# Reading a nanobody interface with a Bacillales cytochrome c

The target is a class I cytochrome c from Bacillales, possibly one domain of the protein: MKKRLLIASLALLTLGACSNDDQATKNKHNKQNTEAADSLYKQNCARCHGVDLQGNIGPSLQKIGSKYSAKEIKGIIENGRNGMPGGILTGGDAKLLGEWLQKNYK

The starting binder is a 124-residue nanobody (VHH): QVQLVESGGGLVQAGDSLTLSCAASGRTSGIVMVGWFRQHPGKEREFVASITLIGGITYYADSVKGRFTISRDDVKNMVYLQMNSLKPEDTAVYYCAALRLEVSGGRRTLTFYWGQGTQVTVSS

Predicted complex (target, then binder):
């Protein structure tokens, strides 16, 4: 048991390094997703909803995550709602943007 | 592809009313929203009001709520901005904008079209 813990401590040092690498990988992946979502928003949404989501010709999105789940926001992006046309983004891009909006704009 | 022509601007006194008109022509099928923006001297264009063509849903900037009303006439392809209780701070060039859904090669994009602008000047 203690010898396995010492070998496991060497493996835990590699798991600790892997855990640090896993944390760095998660942070890098989250940063890439945030940057991709920000770019998708600016390219596809900001002209109508504002660069800071404050609203423009379309309504403010600054509280959208308090009203809808990420899945619901994805559905709104894909299908449209209340005079906003759907299908500007679909699939993985709509999913990414829906998750980003829900998480960051409550 | 879409042409927008504003009219009805002019010089008025504080407290007066004014109606702006926006006439749309060209490829008007596919327009999903029409709105009004204004540009104060030396500033960036700011949103004033909008209306969706399906459902007639209206949205207003806080600075004009209760004073301005947007409406439309689908038969004439006209959108109107009724401006009541005008203030010197409302002095600006007012632009009509239309948002058109463009479909090409399976891609769906939204394109703004802009009018030339009409001057509104409100003297104190």
């Amino acid at each position: 048991m203690k010898k396995r813990l010492l070998i496991a401590s060497l493996a835990l040092l590699t798991l600790g390094a892997c855990s640090n690498d896993d944390q760095a990988t998660k942070n890098k992946h989250n940063k890439q997703n945030t940057e991709a979502a920000d770019s998708l928003y600016k390219q596809n949404c900001a002209r109508c909803h504002g660069v800071d989501l404050q609203g423009n010709i379309g309504p403010s999105l600054q509280k959208i995550g308090s009203k809808y789940s990420a899945k619901e926001i994805k559905g709104i992006i894909e299908n449209g709602r209340n005079g906003m046309p759907g299908g500007i983004l679909t699939g993985g891009d709509a999913k990414l943007l829906g998750e980003w909006l829900q998480k960051n704009y409550k | 592809q879409v042409q927008l022509v504003e009219s009805g601007g002019g010089l008025v006194q504080a407290g007066d009313s004014l109606t702006l008109s926006c006439a749309a022509s060209g490829r008007t099928s596919g327009i999903v929203m029409v709105g009004w923006f204004r540009q104060h001297p030396g500033k960036e264009r700011e949103f004033v009001a909008s209306i969706t063509l399906i459902g007639g849903i209206t949205y207003y900037a806080d600075s004009v709520k209760g004073r301005f009303t947007i409406s439309r006439d689908d038969v004439k392809n006209m959108v109107y901005l009724q401006m009541n209780s005008l203030k010197p701070e409302d002095t600006a060039v007012y632009y009509c904008a239309a948002l058109r859904l463009e479909v090409s090669g399976g891609r769906r994009t939204l394109t703004f079209y802009w009018g030339q602008g009409t001057q509104v000047t409100v003297s104190s």

The site comprises the target's helical residues R47 and C48 and two loop segments, N56 to P59 and N82 to I88. The binder meets it with all three CDRs and with framework residues F37 and F47. Numbering is sequential along each chain and follows no antibody scheme, and both chains happen to have an I57.

Every structure and effect described here comes from a computer model of the interface, not from measurement. Each variant mutates the incumbent, the best binder so far, and replaces it only by outperforming it.

## 1. I57D+R108Y

The binder's I57, in CDR2, rests against target N82. In CDR3, R108 hydrogen-bonds to the backbone of target G86 and touches G87.

Predicted affinity decreases sharply. The model finds no reliable pose, so there are no new contacts to interpret, and the loss cannot be assigned to either mutation.

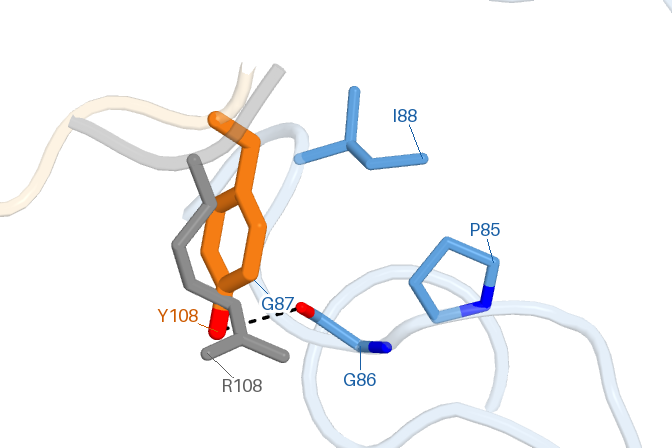
R108Y beside target P85, G86, G87 and I88, with the old side chain gray, the new one orange and the target's residues blue. Here and below, any dashes link polar atoms that lie close in one sampled model; the text counts only contacts that most of the models share.

## 2. L110Q

L110, in CDR3, lies against two nonpolar target residues, P85 and I88.

Glutamine is predicted to impair binding severely, and the complex has no dependable pose. A plausible reason is that its amide needs hydrogen-bond partners, which these hydrocarbon side chains cannot supply.

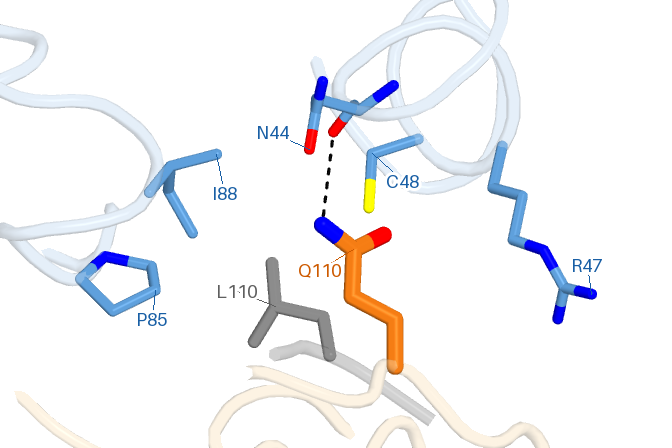
L110Q with target N44, R47, C48, P85 and I88.

## 3. Y59D

The binder's Y59, in CDR2, sits against target P59.

This variant underperforms in silico. D59 makes no lasting contact, binder S50 loses its hydrogen bond to the backbone of target I57, and binder F112 leaves target C48. Aspartate is probably too short to replace the ring against the proline.

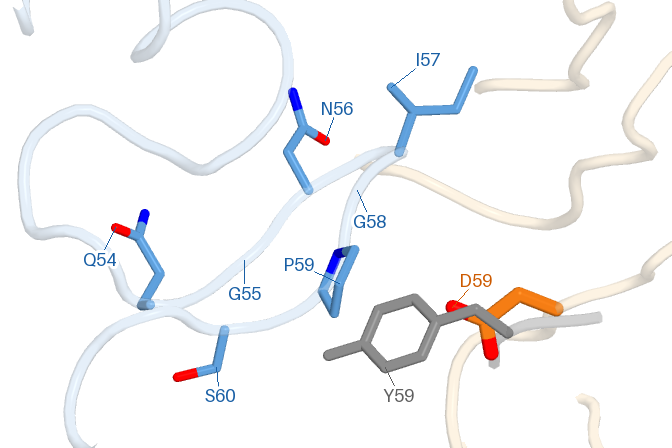
Y59D beside the target segment Q54 to S60.

## 4. V32L+R108T

V32, in CDR1, touches target P85, while R108 meets target G86 and G87.

The pair is predicted to weaken binding. L32 still reaches P85, but T108 has no consistent partner. Binder L99 gains target I57, whereas binder L101, L110 and F112 lose target P85, I88 and C48, respectively. Either mutation could underlie this rearrangement of the CDR3 contacts.

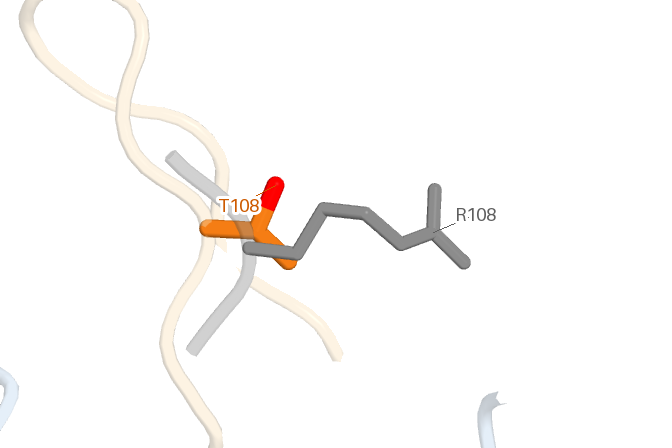
R108T, with the old binder laid onto the new pose and no target residue near enough to draw.

## 5. Y59R

Arginine replaces the CDR2 tyrosine that lies against target P59.

Predicted affinity increases, and Y59R becomes the incumbent. R59 keeps the P59 contact, adds one with G58, and hydrogen-bonds to the backbone of target N56, I57 and G58. Arginine carries several hydrogen-bond donors at the end of a long chain, which likely lets it engage a run of loop carbonyls without any acidic side chain as a partner.

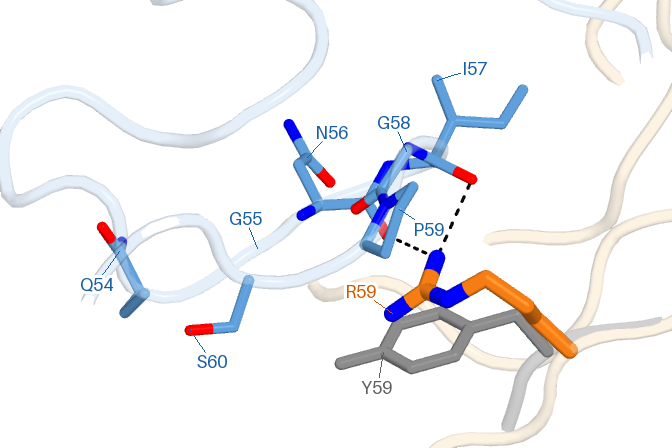
Y59R alongside target Q54 to S60, including N56, I57, G58 and P59.

## 6. R108T

Threonine alone now replaces R108, which bonds to the backbone of target G86 and touches G87.

The variant underperforms badly in silico. T108 hydrogen-bonds to the backbone of G87 and contacts G87 and I88, but the G86 bond is gone. A bond to the neighboring residue appears to be a poor substitute.

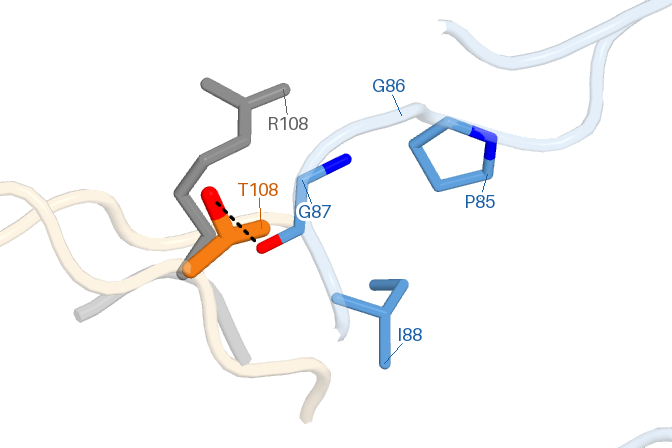
R108T next to target P85, G86, G87 and I88.

## 7. R59F

The incumbent's R59 bonds to the backbone of target N56, I57 and G58 and lies against G58 and P59.

Phenylalanine is predicted to weaken binding. Only the P59 contact survives. The ring has no hydrogen-bond donor, so the missing backbone bonds are the likely cost.

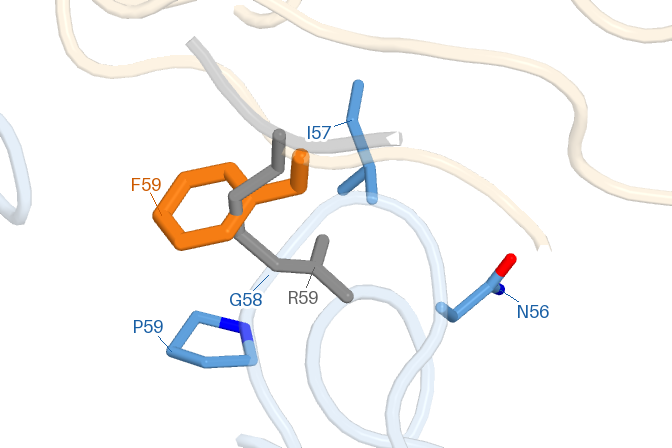
R59F with target N56, I57, G58 and P59.

## 8. R59Y+T109S

R59, the partner of the target's N56 to P59 loop, returns to tyrosine. T109, in CDR3, only grazes target I88.

Predicted affinity decreases. Y59 touches just P59, S109 stays marginal, and binder R108 picks up target I88. Undoing the gain of variant 5 could explain the result without any contribution from T109S.

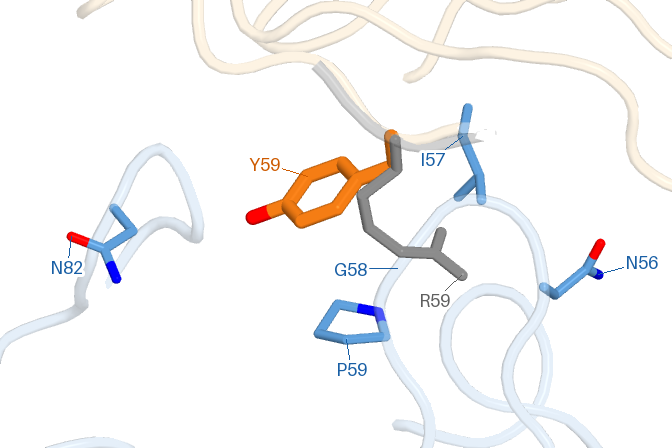
R59Y near target N56 to P59 and N82.

## 9. R108F

An aromatic ring replaces the arginine that meets target G86 and G87.

The change is predicted to impair binding greatly. F108 lies against G87 and I88 but cannot supply the side-chain bond to G86. Binder V32 also loses target P85, and binder L110 loses both P85 and I88. The ring seems to disturb the packing around it.

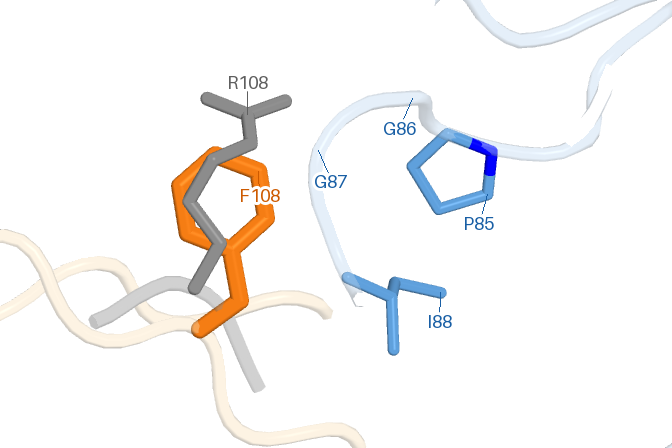
R108F beside the target's P85 to I88 segment.

## 10. I31A+R59Y

I31, in CDR1, has no regular contact with the target. R59 bonds to the backbone of target N56 to G58.

Predicted affinity decreases steeply. A31 likewise has no regular contact, and Y59 retains only target P59. The drop exceeds that of variant 8, which shares R59Y, hinting that I31 matters indirectly, perhaps by shaping CDR1. The contacts do not explain the difference.

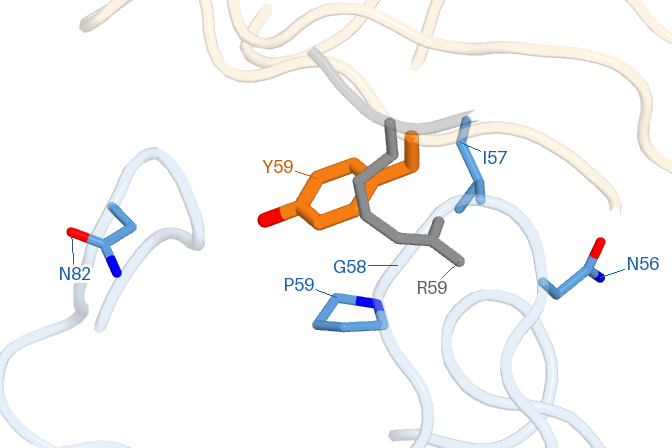
R59Y with target N56, I57, G58, P59 and N82.

## 11. S50F

S50, in CDR2, touches target I57 and hydrogen-bonds to its backbone.

Phenylalanine is predicted to weaken binding considerably. F50 still contacts target I57, but the hydrogen bond disappears. Binder M33, F37, F47 and F112 also gather around that isoleucine, so a large ring may bring crowding as well as the loss of a hydroxyl.

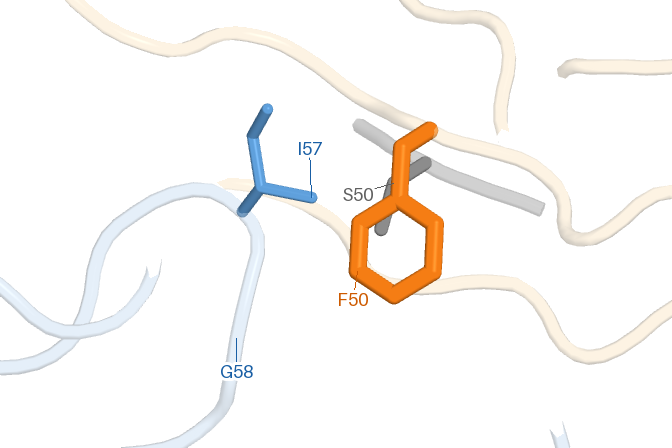
S50F next to target I57 and G58.

## 12. L99M

L99, in CDR3, rests on target C48.

Methionine underperforms in silico. M99 keeps the C48 contact and binder R108 gains target I88, so the contacts offer no clear explanation. A flexible, unbranched chain may fit this space less well than a branched one.

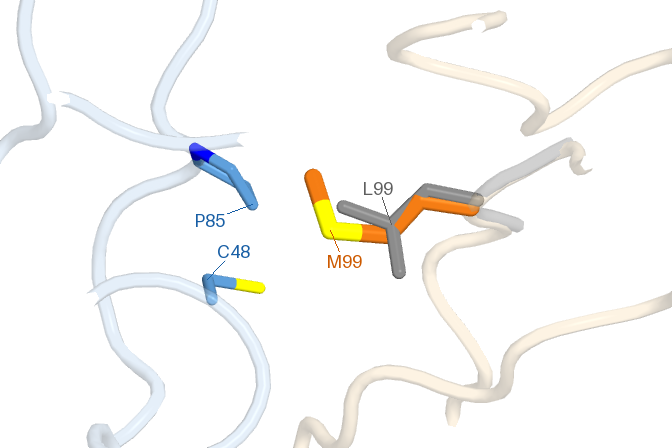
L99M with target C48 and P85.

## 13. T52Q+L99G

T52, in CDR2, lies against target G83, and L99 against target C48.

Together these mutations are predicted to impair binding drastically, and no trustworthy pose emerges. Glutamine adds length beside the target loop, while glycine removes a nonpolar side chain and loosens the backbone. Either could be responsible.

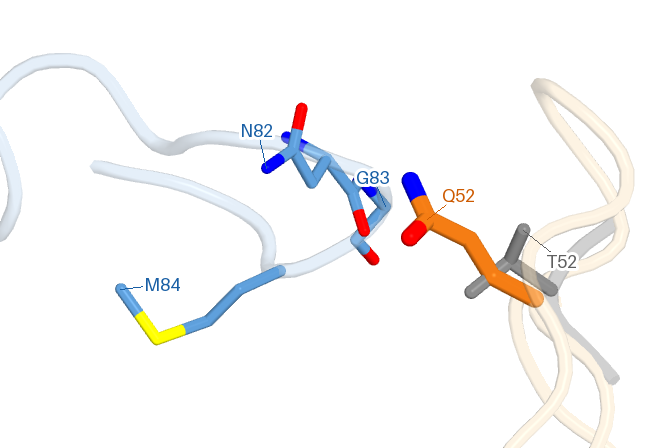
T52Q near target N82, G83 and M84, with the variant laid onto the earlier design's pose.

## 14. L99I+F112W

Both positions are in CDR3. L99 touches target C48, and F112 spans target R47, C48 and I57.

The pair outperforms the incumbent in silico and is carried forward with R59. I99 contacts target I57 instead of C48, while W112 keeps all three of the phenylalanine's partners. The broader ring may cover this patch more fully as isoleucine fills in beside it, though neither mutation is tested alone.

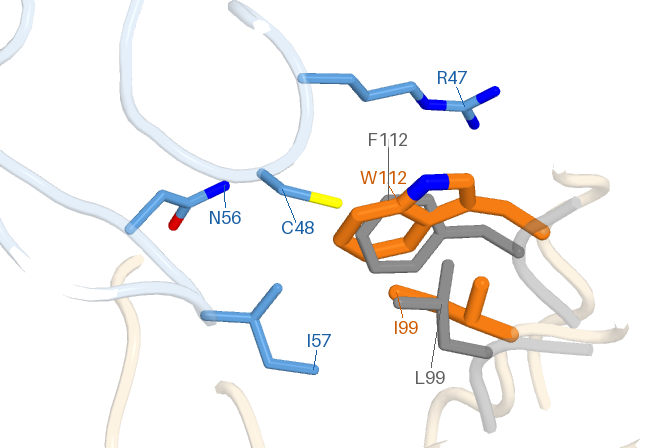
F112W and L99I with target R47, C48, N56 and I57.

## 15. R59T

In the new incumbent, R59 still bonds to the backbone of target N56 to G58 and touches P59.

Threonine causes a large decrease in predicted affinity. T59 holds no lasting contact. Its hydroxyl can donate a hydrogen bond, but the side chain is probably too short to reach the loop.

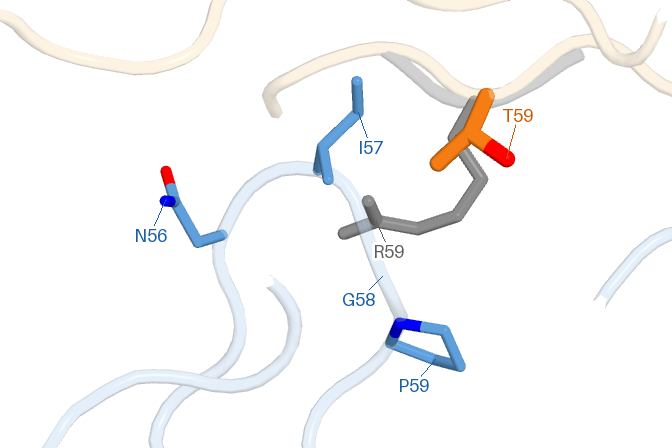
R59T beside target N56, I57, G58 and P59.

## 16. R59Y+W112F

Two positions revert to their starting residues: R59, on the target's N56 to P59 loop, and W112, on target R47, C48 and I57.

The combination is predicted to weaken binding. Y59 touches only P59, and F112 keeps R47 and C48 but misses target I57. I99 evidently cannot offset both reversions, and their separate costs remain unresolved.

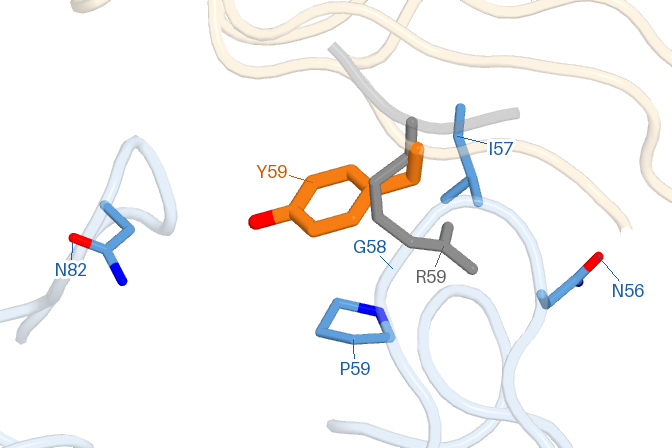
R59Y shown with target N56 to P59 and N82.

## 17. R59G+R108G

Glycine replaces both R59, which bonds to the backbone of target N56 to G58, and R108, which bonds to that of target G86.

This variant underperforms by a wide margin in silico. G59 has no stable contact, while G108 forms backbone-to-backbone hydrogen bonds with target G87 and I88. Binder G106 gains a backbone hydrogen bond to target T90, and binder R107 a salt bridge with target D93. However, binder L110 loses target P85 and binder W112 loses target C48. The new polar contacts apparently cannot make up for the two arginines and the lost packing.

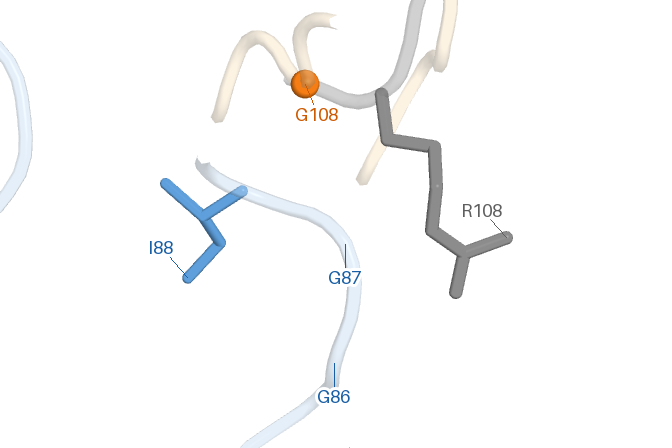
R108G with target G86, G87 and I88.

## 18. I57N

The binder's I57 lies against target N82.

Predicted affinity is essentially unchanged, so the incumbent stays. N57 keeps the contact and adds a hydrogen bond to the backbone of N82. That bond may merely repay the cost of stripping water from the amide.

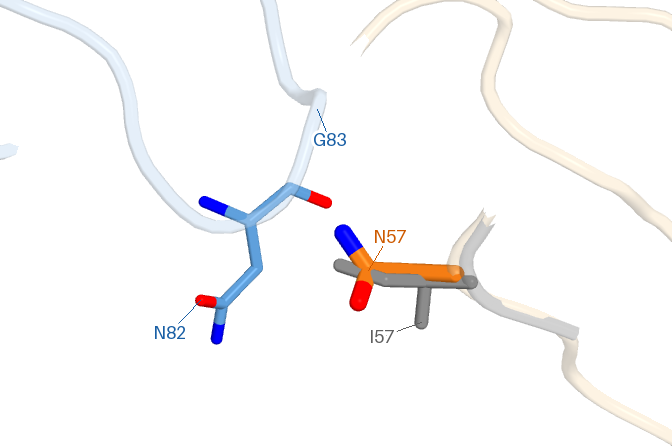
Binder mutation I57N beside target N82 and G83.

## The resulting design

The best design is variant 14, which carries Y59R+L99I+F112W. It far outperforms the starting nanobody in silico, and its interface is modelled with confidence.

Its sequence is: QVQLVESGGGLVQAGDSLTLSCAASGRTSGIVMVGWFRQHPGKEREFVASITLIGGITRYADSVKGRFTISRDDVKNMVYLQMNSLKPEDTAVYYCAAIRLEVSGGRRTLTWYWGQGTQVTVSS

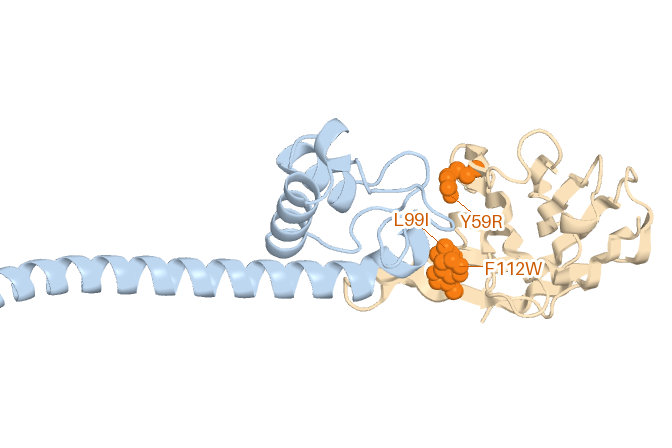
The whole final complex, with the target pale blue, the binder pale orange and the side chains that differ from the start as orange spheres.

## What this target wants from a binder

The predictions favor long hydrogen-bond donors against the backbone of both target loops. Binder R59 engages target N56 to G58, whereas aromatic residues at 59 touch only P59 and short ones lose contact. Binder R108 engages target G86, and every variant that replaces it underperforms in silico, even when other hydrogen bonds form.

Between these arginines, the model favors nonpolar packing. Target I57 is surrounded by binder M33, F37, F47, I99 and W112, with the small S50 bonding to its backbone. W112 also covers target R47 and C48, and its support comes jointly with I99. Target P85 is met by binder V32, L101 and L110, the last also reaching target I88. Binder position 57 accepts either isoleucine or asparagine.

The predictions argue against replacing either arginine, putting a bulky ring at 50, a polar amide at 110 or methionine at 99, and, more tentatively, trimming I31. An added contact is worth little in these models if it displaces the backbone bonds and packing already in place.